User: The site on this profilin-1-like protein from Mollusca poses a chemical problem: a binder must cover a largely nonpolar patch between helices while accommodating the acidic and basic groups around it.

The target is: MSAKQTPTWEQYICALLEKGYVTRAAICSIKDGKRWAASPGFDVTAAEVMAIAAGFEDCGAKLREDGLCVGCAQYTLTRVNSTTMVGRSAASGSGCVIYRCCSCFVIGVYEDCACAGGCYNIITRMGDFLRYDGY

The starting minibinder is: NSSSEEKEKKKLKKILTSYLDKLYEKAEDSGEKEDEEKIKEIISLIDGLSAKQLQKVLNFFIFLTGDSVDELSEKEIENIVDLVLEFAEVKAEQ

Predicted structure:
């Protein structure tokens, strides 16, 4: 359980969804992969988060081999840098964006490829905000 | 030092008030009376906030607006109100 915050972690999730680009979102601890908050039904596991964390360290090498798994959905890793990881599913048109803060990941899923840019924008803006706020 | 913090508070209040005035004008032009009242409430409360609290409100506002205040929804305005009220209520209880 994350520390109490204002806004709360659940309020951050709601804010991510409000713009309409992100259909599922989560904020997870980098240290142990536990969810601080997530949208309903978005069951991102600690094992998935720890694989993501490792993927930032090896420049995506293992995730490119194994696939990027987020909330039991599998994506092809298409981009990773020091702060951002992006995955896509060509078959479904969905994808995910993960932003690495200092202590947490901000994770967003879009279901329509037309929403990919908006999802990327809102996830990275939340990540920037959280980094500034000490996360 | 506290002199440096007071200068920062004044700067942050000016920036935030500028954004809030734009939101108020938009709500007024659109006839959104509930939003007008919420924005007036925020403006009245920010004078009592610490520099840290003002900075967090401003950063959250920037997260919500991106490049333009024109894109804020009614629910997003409520989120800003809730943040400011929570900061003000904690202060009032002490």
């Amino acid at each position: 359980m994350s520390a109490k915050q204002t806004p709360t972690w659940e309020q951050y999730i709601c804010a991510l969804l409000e713009k309409g680009y992100v259909t599922r979102a989560a904020i997870c601890s980098i240290k142990d992969g536990k969810r601080w908050a997530a949208s309903p039904g978005f069951d991102v596991t600690a094992a998935e988060v720890m694989a993501i964390a490792a993927g930032f360290e090896d420049c995506g090498a293992k995730l490119r081999e194994d696939g990027l798994c987020v909330g039991c959905a599998q994506y092809t890793l298409t981009r990773v840098n020091s702060t951002t990881m992006v995955g896509r599913s060509a078959a479904s048109g969905s994808g995910c964006v993960i932003y690495r803060c200092c202590s947490c990941f901000v994770i967003g899923v879009y279901e329509d490829c037309a929403c990919a840019g908006g999802c990327y924008n809102i996830i990275t803006r939340m990540g920037d905000f959280l980094r500034y706020d000490g996360y | 030092n506290s002199s440096s913090e007071e200068k920062e508070k004044k700067k942050l209040k000016k920036i935030l008030t500028s954004y809030l005035d734009k939101l108020y004008e938009k709500a007024e032009d659109s006839g959104e009376k509930e939003d007008e009242e919420k924005i007036k409430e925020i403006i009245s409360l920010i004078d009592g906030l610490s520099a840290k609290q003002l900075q967090k409100v401003l950063n959250f506002f920037i997260f919500l607006t991106g490049d333009s205040v024109d894109e804020l929804s009614e629910k997003e305005i409520e989120n800003i109100v809730d943040l400011v009220l929570e900061f003000a209520e904690v202060k009032a209880e002490q």

How do they meet?

Reply: Every structure and binding outcome here comes from prediction, not measurement. On binder helix 3, F60 and F63 cover a patch including target Y12, I122, M126 and F129, while K56 pairs with target D133. Helix 4 reaches target T6, P7, E18 and K19. This design is the current lead until a trial improves on it.

User: The first trial combines G66S, L83I and K91L. Loop residue G66 grazes target R125; on helix 4, L83 rests against target T6 and P7, and K91 has no steady partner. Does the combination make association less stable?

Reply: Yes, predicted association becomes far less stable. No reliable binding geometry emerges, and the substitutions cannot be judged separately.

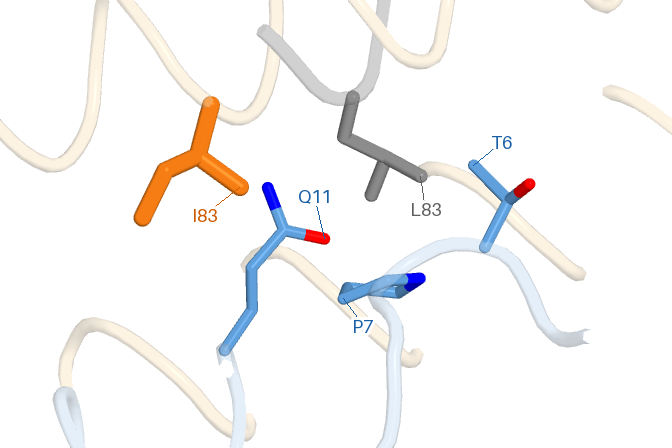
L83I is overlaid on the earlier pose near target T6, P7 and Q11, with the old side chain gray, the new orange and target residues blue. Here and below, any dashes link polar atoms that lie close in one sampled model; only those that persist from model to model count as bonds in the text.

User: How does L83E alone, at that contact with target T6 and P7, change affinity?

Reply: It probably lowers it sharply, and the predicted placement becomes uncertain. A carboxylate likely suits the nonpolar proline ring poorly.

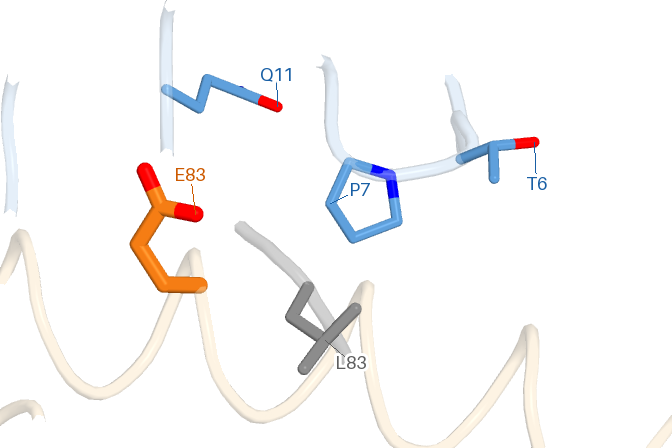
L83E appears with target T6, P7 and Q11.

User: On helix 3, Q55 has no consistent target contact. Is Q55V bad news for binding?

Reply: Yes, very bad news in the prediction, which finds no dependable pose. The contacts do not explain why.

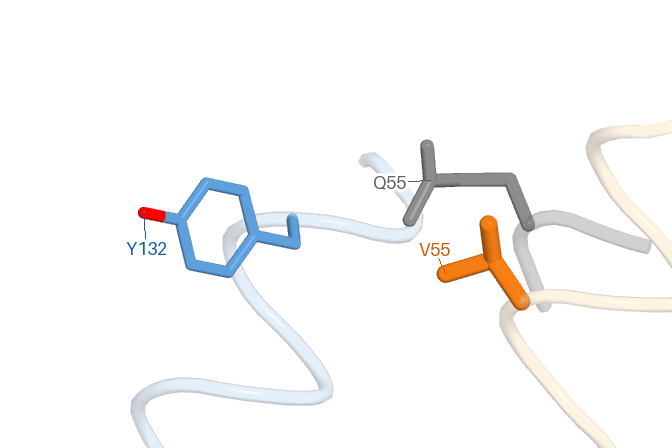
Q55V appears with target Y132.

User: K75, on helix 4, lies against target E18. Is binding preserved with K75E?

Reply: No, predicted binding is greatly reduced, with no clear docking. Placing an acid beside target E18 plausibly causes repulsion.

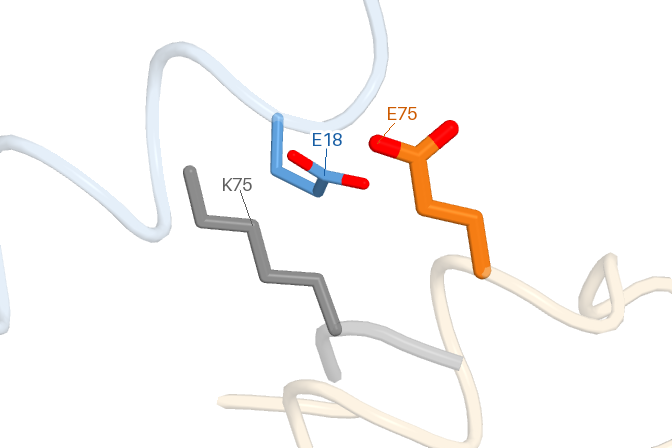
K75E is overlaid on the earlier pose beside target E18.

User: F60 touches target P7, Y12 and F129. Relative to the current lead, would F60W be expected to raise or lower binding?

Reply: Raise it, most likely, so this variant becomes the current lead. The modelled tryptophan keeps those partners and adds target A15 and M126, suggesting that its larger ring covers more of the nonpolar patch.

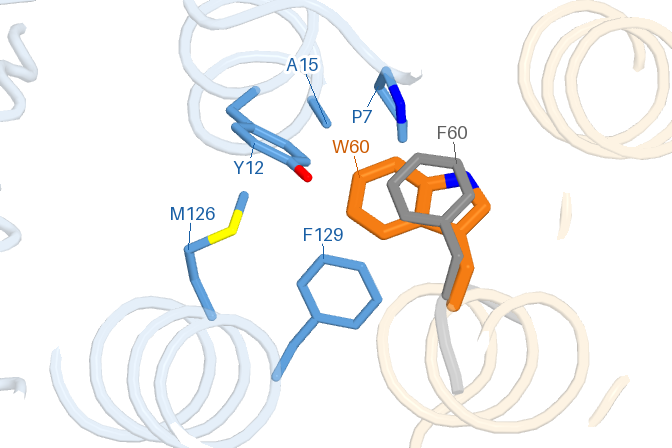
F60W appears among target P7, Y12, A15, M126 and F129.

User: Neighboring N59 now sits against target F129 and Y132. What does N59H do to binding?

Reply: It greatly weakens predicted binding and leaves the pose unresolved. The bulkier imidazole may fit badly against those aromatic rings.

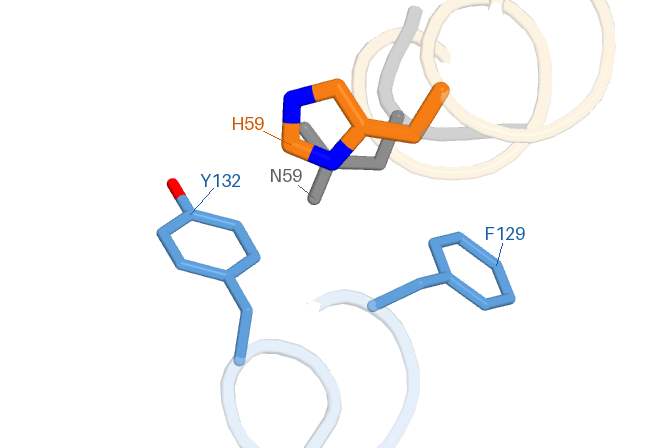
N59H appears with target F129 and Y132.

User: Suppose N59H comes with Q55R and E76R. Q55 now contacts target Y132, while E76, on helix 4, touches target E18 and forms a salt bridge with K19. Is association less stable?

Reply: Yes, it is predicted to be much less stable, with no convincing complex. N59H alone is similarly damaging, so this says little about either arginine.

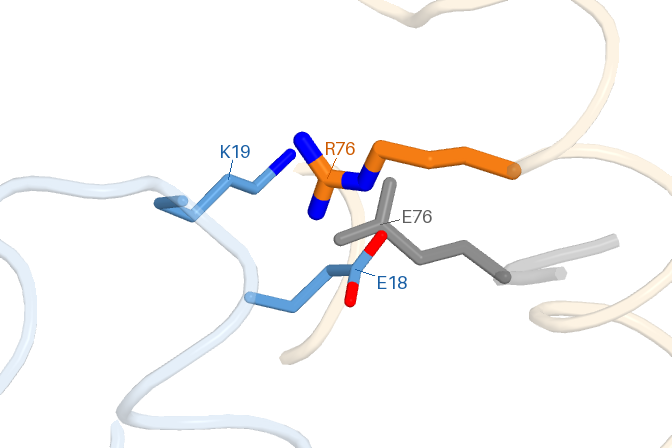
E76R is overlaid on the earlier pose near target E18 and K19.

User: How does N59H with W60L and G66S change affinity? This alters the contact with target F129 and Y132, the tryptophan's broad footprint, and the loop brushing target R125.

Reply: It probably lowers it steeply; the prediction settles on no trustworthy arrangement. Again, N59H could account for the loss, obscuring its companions' effects.

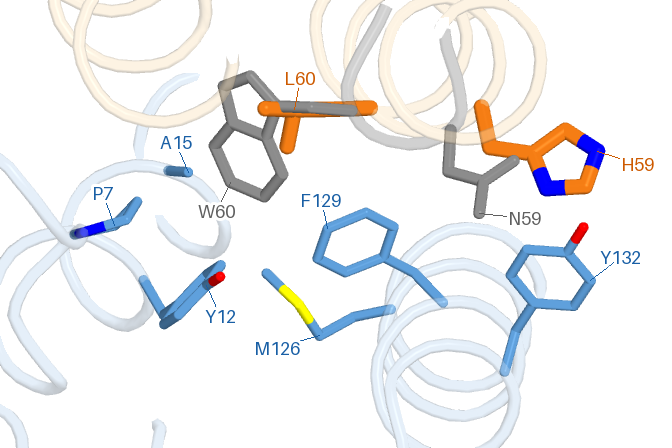
W60L and N59H appear with target P7, Y12, A15, M126, F129 and Y132.

User: Another trial combines W60L, E76R and E86K. W60 covers the nonpolar patch, E76 pairs with target K19, and E86, on helix 4, pairs with target K4 and touches T6. Is binding preserved?

Reply: It is preserved and improved in the prediction, and all three substitutions enter the current lead. The binder shifts: L60 touches only target F129, K86 lies against target T6 and P7, and R76 sits near the like-charged target K19.

Binder D82 gains a hydrogen bond to target Q11, and F63 a backbone hydrogen bond with target K19. Binder K56 trades its packing against target F129 and D133, and its bond to the T6 backbone, for contact with Y132. The gain may come from this rearrangement as a whole; no single substitution can claim it.

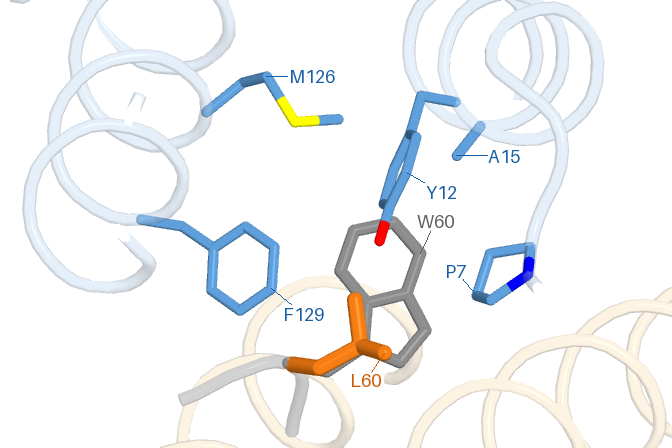
W60L appears among target P7, Y12, A15, M126 and F129.

User: In this pose, I62 on helix 3 skims target R125, D82 bonds to target Q11, and K91 forms a salt bridge with target D133. Would I62E, D82K and K91L together be expected to raise or lower binding?

Reply: Lower it, most likely by a lot, with no well-defined modelled complex. Disrupting the polar links from helix 4 is a plausible cause, though I62E may contribute.

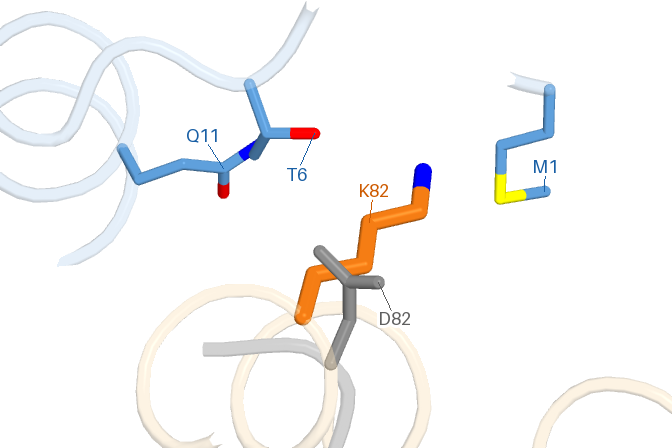
D82K appears with target M1, T6 and Q11.

User: L64, on helix 3, has a backbone hydrogen bond with target K19, R76 is near that lysine, and L83 nestles against target P7, Q11 and Y12. What do L64I, R76E and L83H do to binding?

Reply: They weaken predicted binding severely, and the placement becomes doubtful. Histidine may be too polar for the leucine's niche, but this trial cannot separate the causes.

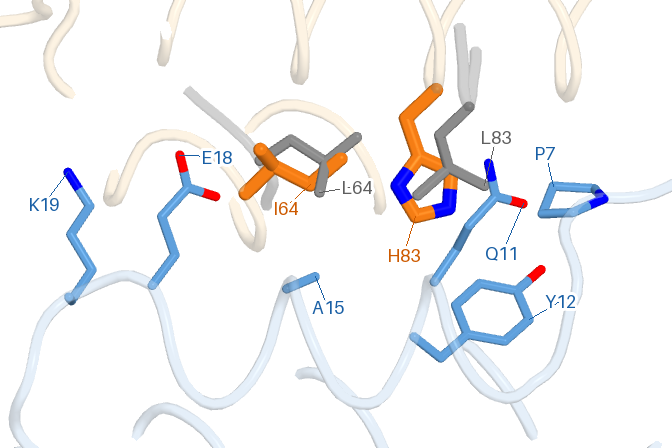
L83H and L64I appear with target P7, Q11, Y12, A15, E18 and K19.

User: Does L83I alone, in that same niche, make association less stable?

Reply: Yes, predicted association becomes less stable. I83 keeps target P7 and Q11 but loses Y12, suggesting that branching nearer the backbone fits less well, even with similar hydrophobicity.

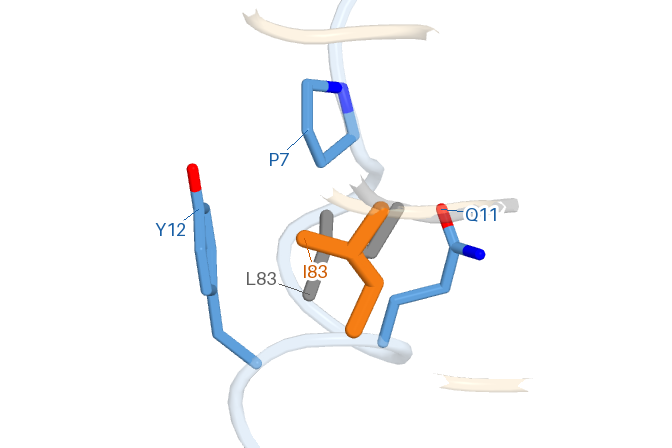
L83I appears with target P7, Q11 and Y12.

User: Q55 now only brushes target Y132, G66 grazes target K19, and L83 fills its niche. How do Q55I, G66L and L83E change affinity?

Reply: They probably lower it greatly, with no secure pose predicted. L83E is a suspect, given its earlier result, though the other substitutions are not cleared.

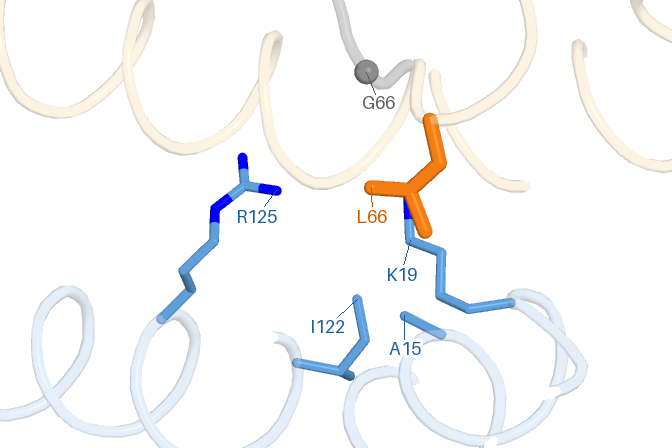
G66L is overlaid on the earlier pose near target A15, K19, I122 and R125.

User: R76 holds a positive charge close to target K19. Is R76Q bad news for binding?

Reply: Yes, predicted binding suffers badly, and no reliable docking remains. Removing a like charge might seem helpful, so the contacts leave this result unexplained.

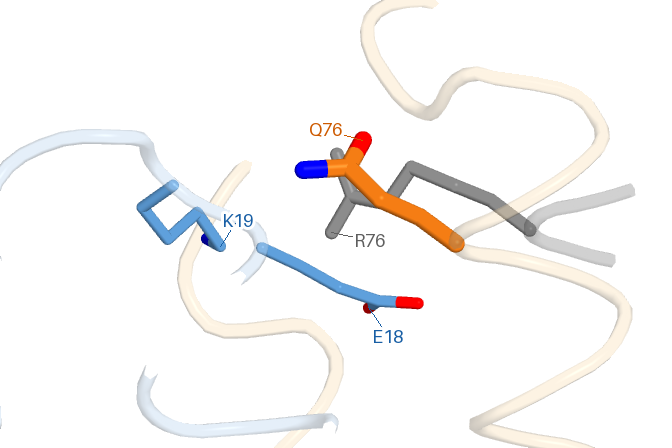
R76Q appears with target E18 and K19.

User: K52 on helix 3 lightly touches target Y132, K86 lies along target T6 and P7, and E89 on helix 4 skims target Q5. Is binding preserved with K52E, K86Y and E89N?

Reply: No, it is heavily reduced in the prediction, and the geometry is uncertain. Losing either lysine could matter, but no substitution is isolated.

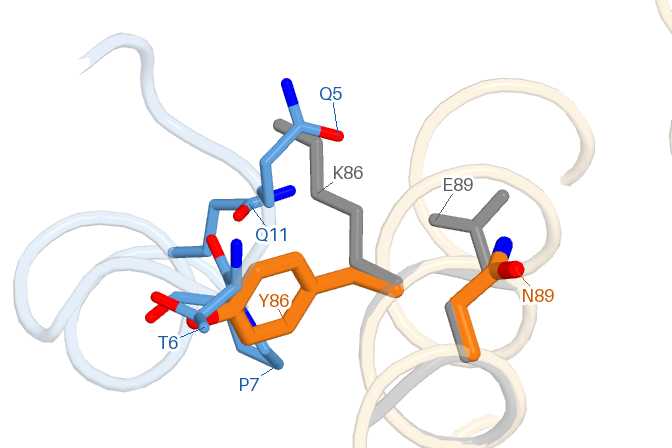
K86Y and E89N are overlaid on the earlier pose near target Q5, T6, P7 and Q11.

User: Along helix 4, N79 hydrogen-bonds to target E18, D82 to target Q11, and K86 meets target T6 and P7. Would N79I, D82E and K86Y be expected to raise or lower binding?

Reply: Lower it, most likely drastically; the modelled binder finds no definite seat. Isoleucine's side chain cannot hydrogen-bond and glutamate may overreach, although K86Y, shared with the previous trial, could also be responsible.

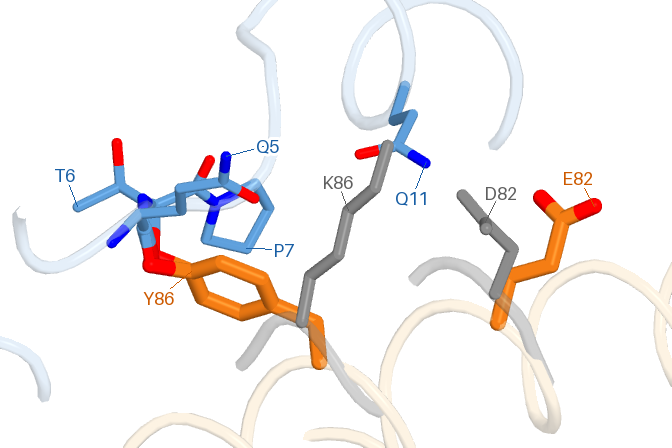
K86Y and D82E appear with target Q5, T6, P7 and Q11.

User: K56 leans on target Y132 and pairs with D133. What does K56Y do to binding?

Reply: It weakens predicted binding greatly, leaving no credible pose. Tyrosine cannot replace the salt bridge, which likely anchors this edge.

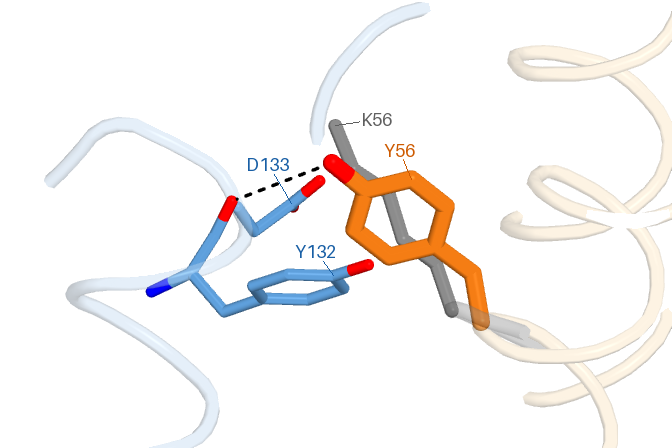
K56Y appears with target Y132 and D133.

User: K86E restores the starting residue where lysine touches target T6 and P7. Does it make association less stable?

Reply: Yes, far less stable by prediction, with the placement unresolved. Glutamate pairs with target K4 in the earlier pose, so the preference for lysine seems tied to the arrangement containing L60 and R76.

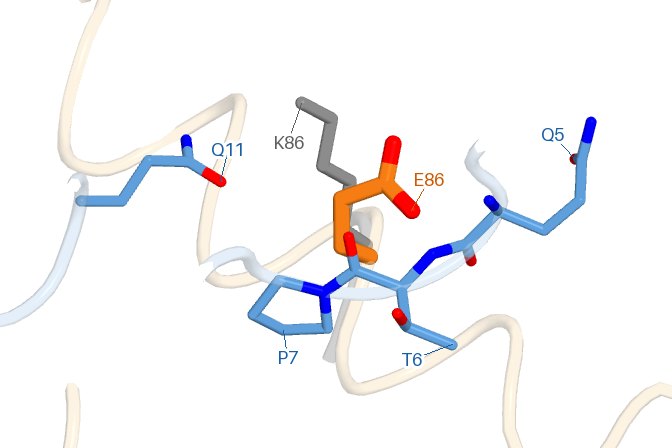
K86E is overlaid on the earlier pose near target Q5, T6, P7 and Q11.

User: G66 makes only glancing contact with target K19. How does G66S alone change affinity?

Reply: It probably raises it, according to the prediction, and joins the current lead. S66 hydrogen-bonds to target K19, and binder K52 settles against target Y132. The small hydroxyl group plausibly gives the target lysine an extra partner. The earlier losing combinations with G66S carry other substitutions and start from a different pose.

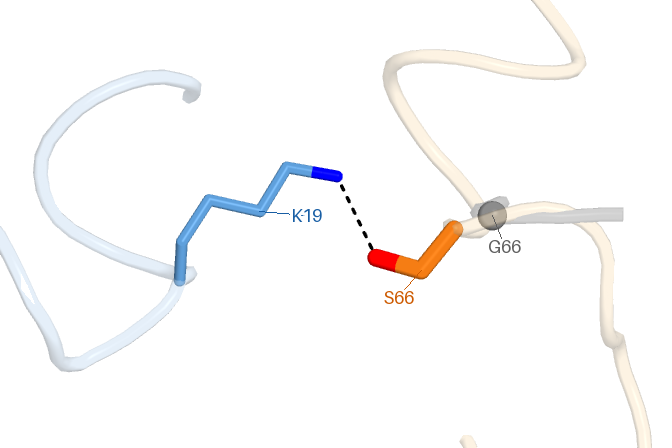
G66S appears with target K19.

User: Which design is best overall, and what does this target want?

Reply: The best carries F60L, G66S, E76R and E86K: NSSSEEKEKKKLKKILTSYLDKLYEKAEDSGEKEDEEKIKEIISLIDGLSAKQLQKVLNLFIFLTSDSVDELSEKRIENIVDLVLKFAEVKAEQ

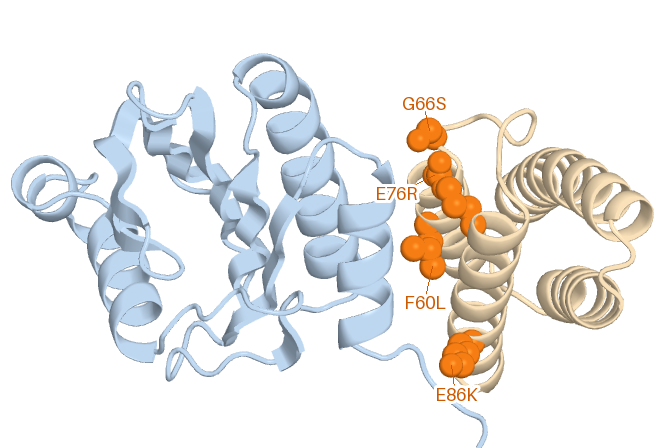
The whole final complex shows the target in pale blue and the binder in pale orange, with side chains that differ from the start as orange spheres.

Its predicted binding is far better than the starting design's, and its interface is modelled with confidence.

The predictions favor a nonpolar center: binder F63 against target I122, R125 and M126, F87 against target P7 and F129, and leucine at 83 reaching target Y12. Binder position 60 suits a hydrophobic side chain whose size depends on context, with tryptophan favored in the original pose and leucine working alongside R76 and K86.

Around that center, they favor binder lysines at 56 and 91 for target D133, lysine at 86 beside target T6, P7 and Q11, and compact hydrogen-bonding residues, S66, N79 and D82, for target K19, E18 and Q11 respectively. The case for binder F63, N79, D82, F87 and K91 rests on contacts or combined substitutions, so it is less direct. Arginine is favored over glutamine at 76, for no evident reason.

The predictions argue against charge or beta branching at binder position 83, tyrosine at 56, and glutamate at 86 once the pose has shifted. In the original pose, they also disfavor valine at 55, histidine at 59, and an acid at 75 facing target E18.